How does an antibody grip a surface where acidic, basic and oily side chains lie side by side, across strands, loops and a stretch of helix? Covering a polar group strips it of water, so the binder has to offer something in return. That is the problem posed by this site on NADH-quinone reductase from Alteromonadaceae.

The target sequence, possibly one domain of the protein: MNKFYFRDIENDPVVINYLEVQSFEMNVYLVLICIGQRSGLVYDNEDKPMRFYSAGQIRELFAHCHVEKSVMKHDTPYDEMIGNPPKASHSVALPFTMALPY

The starting antibody Fv: VH: QVQLQQSGAELARPGASVKLSCKASGYTFTDYDISWVKQRTGQGLEWIGENNPYLDKTYHNEKFRGKATLTADKSSSTAYVQLSSLTSEDSAVYFCARFDDDEGRVYWGQGTLVTVSA VL: DVLMTQTPLSLPVSLGDQASISCRSSQSEQNPILKSPVEWYLQKPGQSPKLLIYKDSNRASGVPDRFSGSGSGTDFTLKISRVEAEDLGVYYCFQSTESTSTFGGGTKLEIK

A model of the two together, with the target as the first chain:
């Protein structure tokens, strides 16, 4: 997958075809985006997957983008119970609104 | 160690279909797309398309739309290309490859020879 | 569709010569976020291609410093400062855009 640096996103109106909020334990979130045929995680300036700490933070930081579709995925207990590899094979995607509460 | 292991050579008749496989190991399969590349004997490389196993999406070179169908099986970490309505123009070596690392880590399979003859 | 026009088709050289291979993309970068960098590959007979240059100008691991890539926009160049016998083969440029990926037609580097 591609790397999408947040510094490239934060100052430009961007059309994002798909935005996926990945929720992990300890209130850590990662964001995967799709632009055209390219997809990948959003990265920070230290060349690491950018960590977000709330859904509200994600909505605010991407408010200038046009997001066509957005979902949230969480770890499921099924993955943990049977020791399966990537949680993506068993994760449930739920609609995620990009609308700000204010 | 990342490896892409391709299926063995295929001999087919015109009008038939073949399905080639590319088994990935040494990395998380859903983290990378698998591309397919065609090369006829003595000719250049042609990008056929790629499959994104995380999103279950396929992107094609328009030349190969309808000729090549790209799929993946996440449970076996295996990518596939099915070539339909075979003609002699489909006789070639077919490679799978994992591009798109930003760090210059590109991996190729060993290639699969497809021969179409009457 | 993106076209990659690679020149020359054949490049005869003597060992020790400097060699230069060009690629021109029919598409300029249109999306400032999704970069469309060029890669260069060398393929020897009976082998899979080997990566030489990625992101326009970065040498892949183990590639000698006599190889250099340059260019931006639509025009890209691979240079070999002193050709050695192990450099002979067919060179390809490759570009991925947001909509497609395309190889150049190839350049055969061969002895005069």
């Amino acid at each position: 997958m591609n790397k999408f640096y947040f510094r490239d996103i934060e100052n430009d109106p961007v059309v994002i075809n798909y935005l996926e909020v990945q929720s992990f334990e300890m209130n850590v979130y990662l964001v995967l985006i799709c632009i055209g045929q390219r997809s990948g995680l959003v990265y920070d300036n230290e060349d690491k997957p950018m960590r977000f700490y709330s859904a509200g933070q994600i909505r605010e930081l991407f408010a200038h983008c046009h997001v066509e579709k957005s979902v949230m995925k969480h770890d499921t207990p099924y993955d943990e119970m049977i020791g399966n590899p990537p949680k993506a094979s068993h994760s449930v995607a739920l609609p995620f609104t990009m609308a700000l509460p204010y | 160690q990342v490896q892409l292991q391709q299926s063995g050579a295929e001999l087919a008749r015109p009008g038939a279909s073949v399905k080639l496989s590319c088994k990935a190991s040494g990395y998380t399969f859903t983290d990378y797309d698998i591309s397919w590349v065609k090369q006829r004997t003595g000719q250049g490389l042609e990008w056929i398309g790629e499959n994104n196993p995380y999103l279950d999406k396929t992107y094609h070179n328009e030349k190969f739309r309808g000729k090549a169908t790209l799929t993946a099986d996440k449970s076996s970490s295996t990518a596939y290309v099915q070539l339909s309505s075979l003609t002699s123009e489909d006789s070639a070596v077919y490679f799978c490859a994992r591009f798109d690392d930003d760090e210059g880590r590109v991996y190729w399979g060993q290639g699969t020879l497809v021969t179409v003859s009457a | 569709d993106v076209l990659m026009t690679q020149t020359p088709l054949s490049l005869p050289v003597s060992l020790g010569d400097q060699a230069s291979i060009s690629c021109r993309s029919s598409q300029s970068e249109q999306n400032p976020i999704l970069k469309s960098p060029v890669e260069w590959y060398l393929q020897k007979p009976g082998q899979s291609p080997k990566l030489l240059i990625y992101k326009d100008s970065n040498r892949a691991s183990g590639v000698p410093d006599r190889f250099s890539g340059s260019g931006s926009g639509t025009d890209f160049t691979l240079k070999i400062s002193r050709v050695e016998a192990e450099d002979l083969g067919v060179y390809y440029c490759f570009q991925s855009t947001e909509s497609t990926s395309t190889f150049g037609g190839g350049t055969k580097l061969e002895i005069k």

Every structure and outcome here is a computational prediction, and none comes from an assay. Residues are numbered sequentially along each chain, not by an antibody scheme. Binder residues are marked VH or VL, and each candidate is compared with the parent sequence, the best design so far.

## VL position 33

Is binding to the target preserved in the VL I33→L variant? No, it is predicted to be reduced. In CDR-L1, the isoleucine rests against target D8, I9 and V14, whereas the leucine candidate has no reliable pose. The two residues are equal in size and similarly oily, which suggests that where the side chain branches matters. Isoleucine stays.

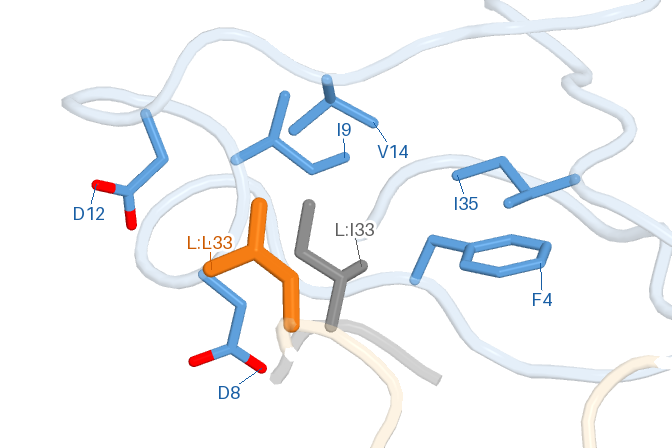
VL I33→L near target D8, I9 and V14, with the old side chain gray, the new one orange and target residues blue. Here and below, any dashes link polar atoms that lie close in one sampled model; the text counts only contacts that most of the models share.

## Histidine at VH 59

Is the effect of VH Y59→H on affinity positive, negative, or null? Strongly negative, in the prediction. This CDR-H2 tyrosine lies against target Q37, and with histidine the antibody cannot be placed with confidence. A smaller, more polar ring may cover that spot poorly. The parent sequence stands.

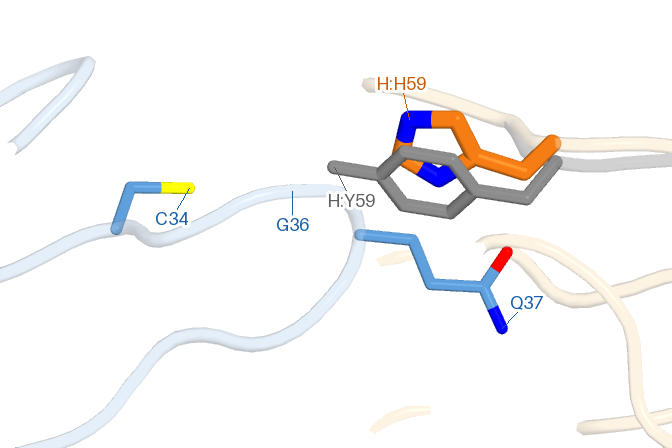
VH Y59→H laid onto the parent sequence's pose, beside target C34, G36 and Q37.

## VH position 31

What's the likely effect of VH D31→L? Likely no real change in predicted binding. This CDR-H1 residue hydrogen-bonds to target M1 backbone to backbone, so the bond survives a new side chain. Leucine adds packing against target M1 and M81, and VL N31 gains a hydrogen bond to target D12. However, VL I33 lets go of target I9 and VL L34 of target R38. Gains and losses may cancel, and the substitution is not kept.

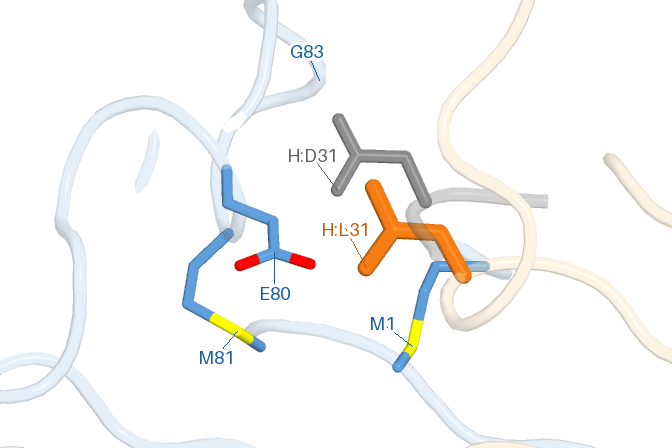
VH D31→L with target M1 and M81.

## Phenylalanine at VH 59

Is binding preserved in the VH Y59→F variant? Preserved and improved, as modelled. Phenylalanine is tyrosine without the hydroxyl, and its ring covers target G36 as well as Q37.

The pose also shifts. VH W47 meets target Q37 and VH D102 hydrogen-bonds to target N2, while VH N52 loses its bond to target S39 and VH Y54 leaves target M1 and L32. A wholly nonpolar ring plausibly sits better here, though the rearrangement may contribute. This candidate becomes the parent sequence.

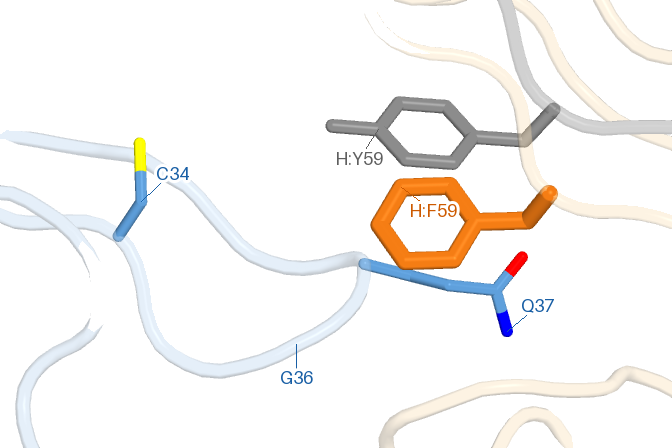
VH Y59→F with target C34, G36 and Q37.

## VH position 101

Is the effect of VH D101→I positive, negative, or null? Essentially null for computed affinity. The CDR-H3 aspartate only grazes target M1, and isoleucine finds no lasting partner. Next door, VH D102 trades its hydrogen bond to target N2 for packing against target K3. An oily side chain seems to earn nothing without a surface to cover, and aspartate stays.

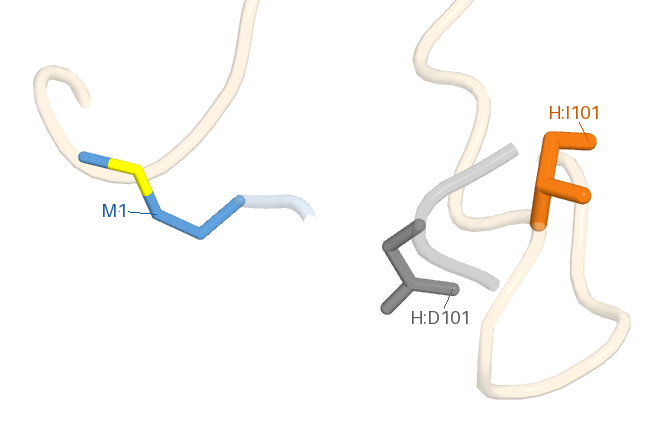
VH D101→I near target M1.

## VH position 54

What's the likely effect of VH Y54→R? Likely a gain in predicted binding. In CDR-H2, the tyrosine hydrogen-bonds to target E20 and K73. Arginine instead forms a salt bridge with target E20 and lies against target Y18 and L32, using both its charge and its length. These contacts apparently outweigh the nearby positive charge of target K73.

Elsewhere, the bond to the target M1 backbone passes from VH D31 to VH Y32, while VH D101 settles against target M1 and VH D102 against target N2. The substitution joins VH F59 in the parent sequence.

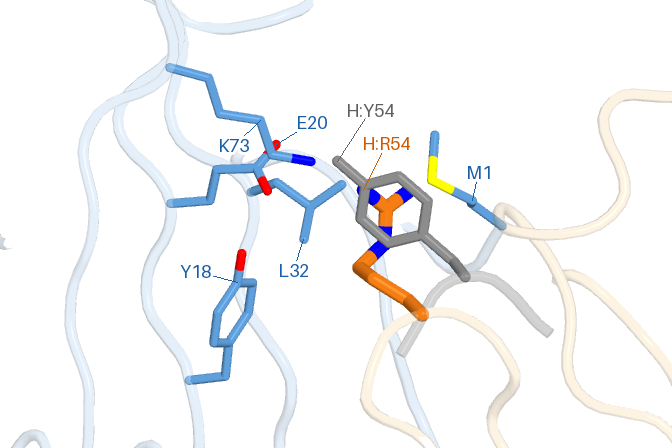
VH Y54→R among target Y18, E20, L32 and K73.

## VL position 101

Is binding preserved with VL S101→L? No, it is predicted to fall sharply. This CDR-L3 serine hydrogen-bonds to target Q37. Leucine's side chain cannot make that bond and needs more room, and either fact could explain why no dependable pose emerges. Serine is retained.

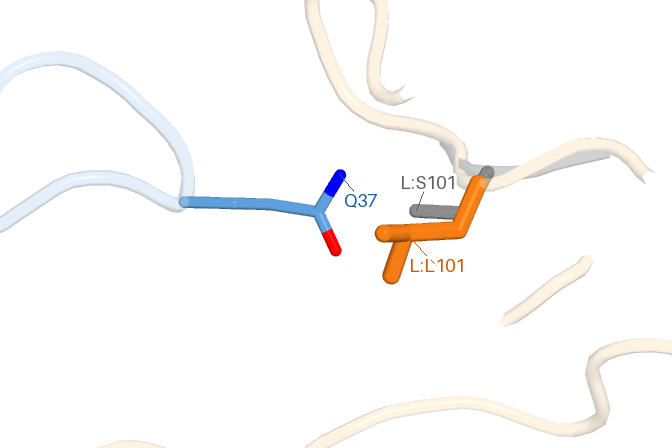
VL S101→L laid onto the parent sequence's pose, beside target Q37.

## VH 59 with VL 99

Is the effect of VH F59→L + VL S99→R positive, negative, or null? Strongly negative, as computed. In the parent sequence, VH F59 covers target G36 and Q37, while VL S99 in CDR-L3 just brushes target Q37. The candidate has no convincing pose and is dropped. The lost ring is the natural suspect, but this pair alone cannot assign the blame.

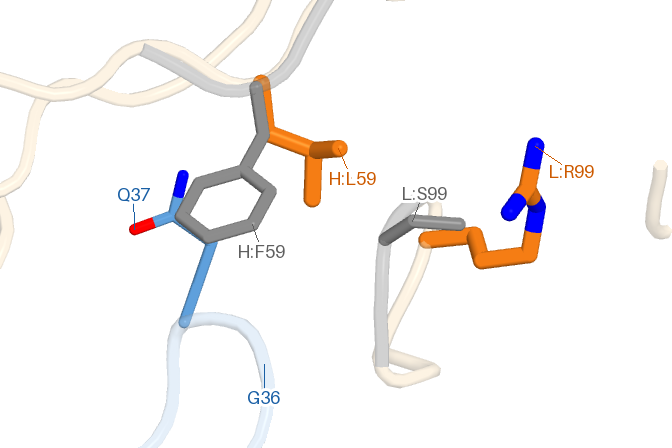
VH F59→L + VL S99→R with target G36 and Q37.

## Arginine at VH 59

What's the likely effect of VH F59→R? Likely a large loss in predicted binding. A flexible, charged side chain replaces the ring over target G36 and Q37, and the complex becomes uncertain. Neither of those target residues offers an opposite charge, which may be why arginine suits VH 54 and not this position. Phenylalanine stays.

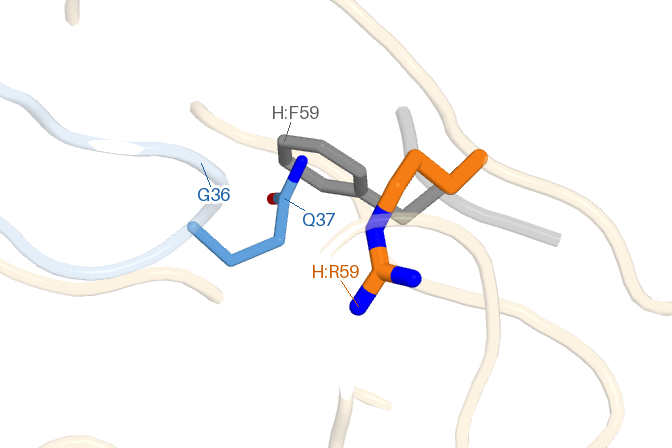
VH F59→R beside target G36 and Q37.

## Valine and glutamate in VH

Is binding preserved in the VH F59→V + VH D101→E variant? No, modelled binding is much reduced. Valine offers less surface than the ring that covers target G36 and Q37, and glutamate lengthens the side chain that rests against target M1. No trustworthy pose results. Either substitution could contribute, and neither is kept.

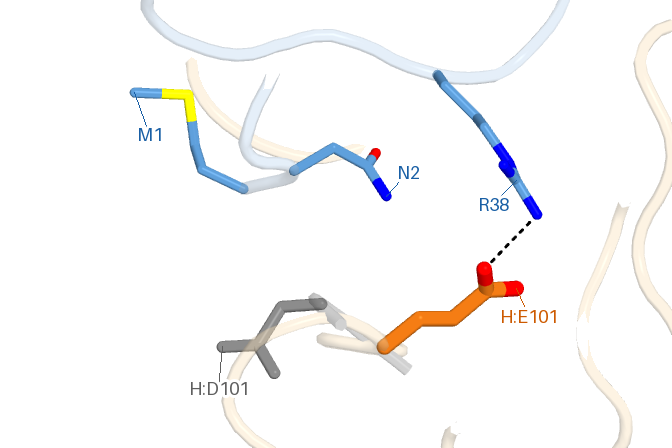
VH D101→E, one of the two substitutions, near target M1, N2 and R38.

## Isoleucine and glycine in VH

Is the effect of VH F59→I + VH D101→G positive, negative, or null? Negative, by a wide predicted margin. Isoleucine is oily but offers target G36 and Q37 no flat face. Glycine removes the side chain touching target M1 and may loosen CDR-H3. The pose is unresolved and the causes cannot be separated, although every candidate without a six-membered ring at VH 59 has fared badly. The parent sequence is unchanged.

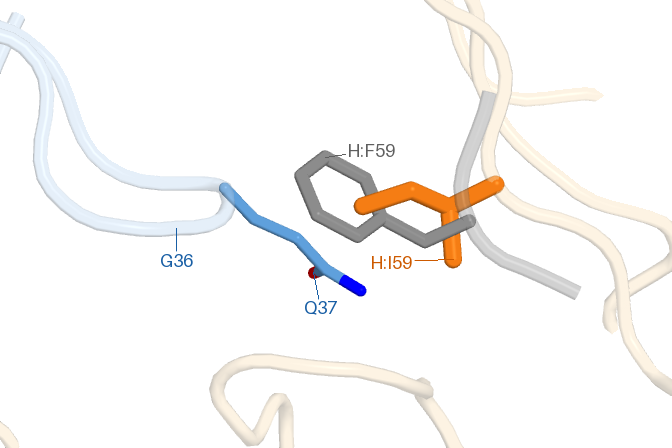
VH F59→I, one of the two substitutions, beside target G36 and Q37.

## VL position 31

What's the likely effect of VL N31→Q? Likely no real change in computed binding. The CDR-L1 asparagine leans on target D12, while the longer glutamine only skims target D12 and P13. That packing therefore seems to count for little. The substitution is not carried forward.

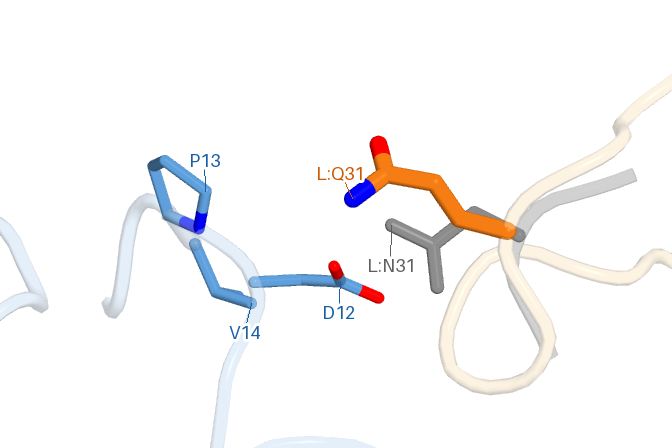
VL N31→Q near target D12, P13 and V14.

## VH position 102

Is binding preserved with VH D102→N? No, it is expected to weaken. The CDR-H3 aspartate sits against target N2 and hydrogen-bonds both to it and to the backbone of target K3. Asparagine hardly reaches either, and VL I33 also loses touch with target V14. Since the two side chains are so alike in shape, the charged carboxylate, a stronger hydrogen-bond acceptor, is probably what matters. Aspartate stays.

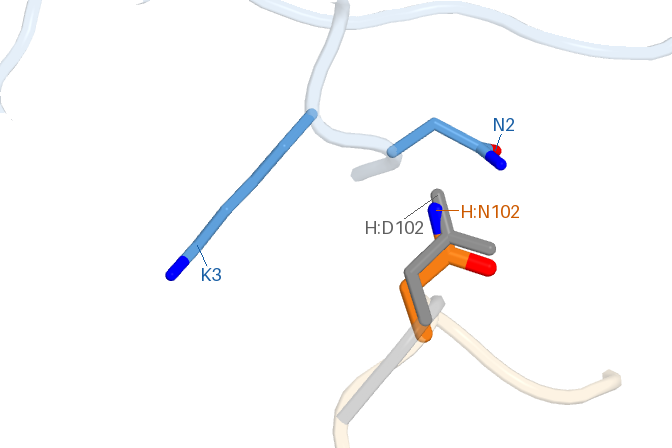
VH D102→N with target N2 and K3.

## VL position 99

Is the effect of VL S99→R alone positive, negative, or null? About null, in the prediction. Arginine, like serine, makes only glancing contact with target Q37, and it is not adopted. The result does clarify the earlier pair: with this substitution tolerated by itself, VH F59→L is the probable cause of that loss.

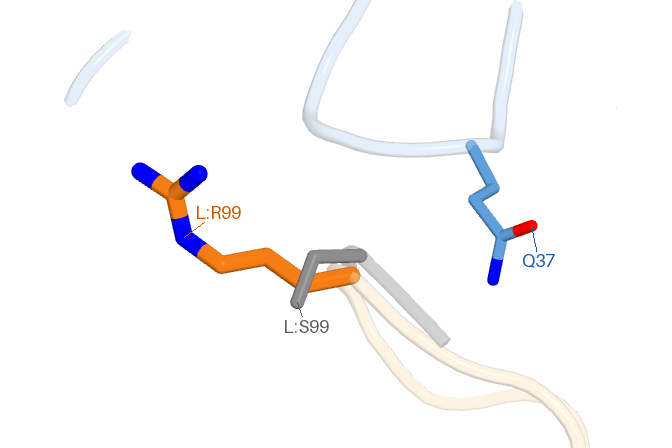
VL S99→R near target Q37.

## VH position 33

What's the likely effect of VH D33→W? Likely a large loss in modelled binding. The CDR-H1 aspartate scarcely meets target Q37, yet tryptophan leaves the antibody without a credible pose. A faint contact need not mean ample space, and the double ring may simply be too big. The parent sequence stands.

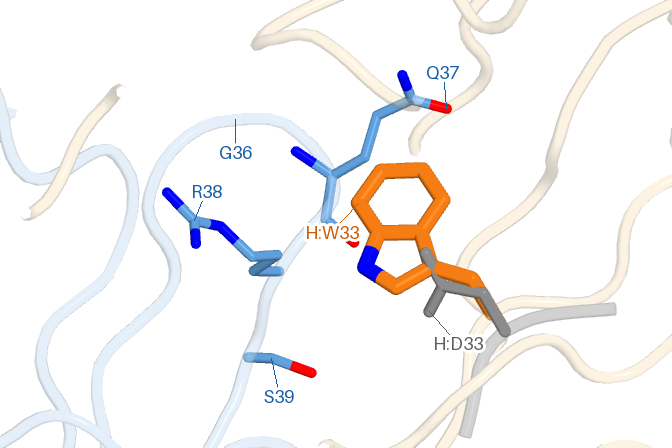
VH D33→W beside target G36, Q37, R38 and S39.

## VH 33 with VL 33

Is binding preserved in the VH D33→H + VL I33→V variant? Preserved and improved, the prediction says. Where aspartate hardly reaches the target, histidine nestles against target Q37 and S39, hydrogen-bonding to S39 and to the Q37 backbone. Its compact polar ring may fit where tryptophan does not.

Valine keeps isoleucine's packing with target F4, D8 and I9, gives up target V14, and gains a backbone hydrogen bond to target R38. Like isoleucine, and unlike leucine, it branches right next to the backbone. Neither substitution is tried alone, so the credit belongs to the pair, and both are carried forward.

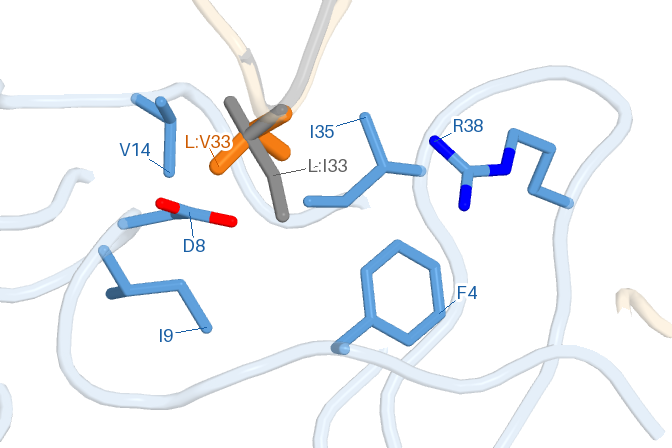
VL I33→V, one of the two substitutions, among target F4, D8, I9, V14 and R38.

## What does this target want?

The best design combines VH D33→H + VH Y54→R + VH Y59→F + VL I33→V. It has a confidently modelled interface and is predicted to bind far better than the start.

Its sequence: VH: QVQLQQSGAELARPGASVKLSCKASGYTFTDYHISWVKQRTGQGLEWIGENNPRLDKTFHNEKFRGKATLTADKSSSTAYVQLSSLTSEDSAVYFCARFDDDEGRVYWGQGTLVTVSA VL: DVLMTQTPLSLPVSLGDQASISCRSSQSEQNPVLKSPVEWYLQKPGQSPKLLIYKDSNRASGVPDRFSGSGSGTDFTLKISRVEAEDLGVYYCFQSTESTSTFGGGTKLEIK

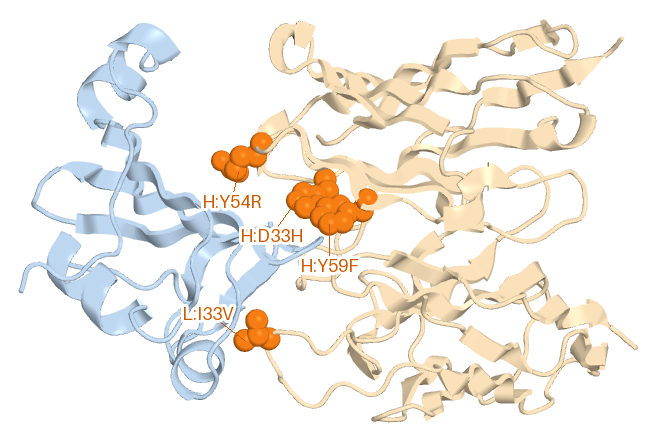
The whole final complex, with the target pale blue, the binder pale orange and the side chains that differ from the start as orange spheres.

The predictions favor a binder that surrounds target Q37. VH F59 supplies a nonpolar six-membered ring, with further packing from VH W47 and E50. Hydrogen bonds come from the compact VH H33, the small VL S101 and the backbone of VL T97, E98 and T100.

Around that centre, they favor complementary charges: VH R54 against target E20, VH E103 against target K3, and a carboxylate at VH 102, which bonds to target N2 and K3 and, in the final design, pairs with target R38. VH D31, Y32 and D101 cover target M1, while a β-branched oily residue at VL 33 appears to suit target F4, D8 and I9.

They argue against giving up the six-membered ring at VH 59, neutralizing VH D102, placing tryptophan at VH 33, or putting leucine at VL 33 or VL 101. The substitutions tried singly at VH 31, VH 101, VL 31 and VL 99 make little predicted difference, so this target seems to ask most of the side chains that already fit it closely.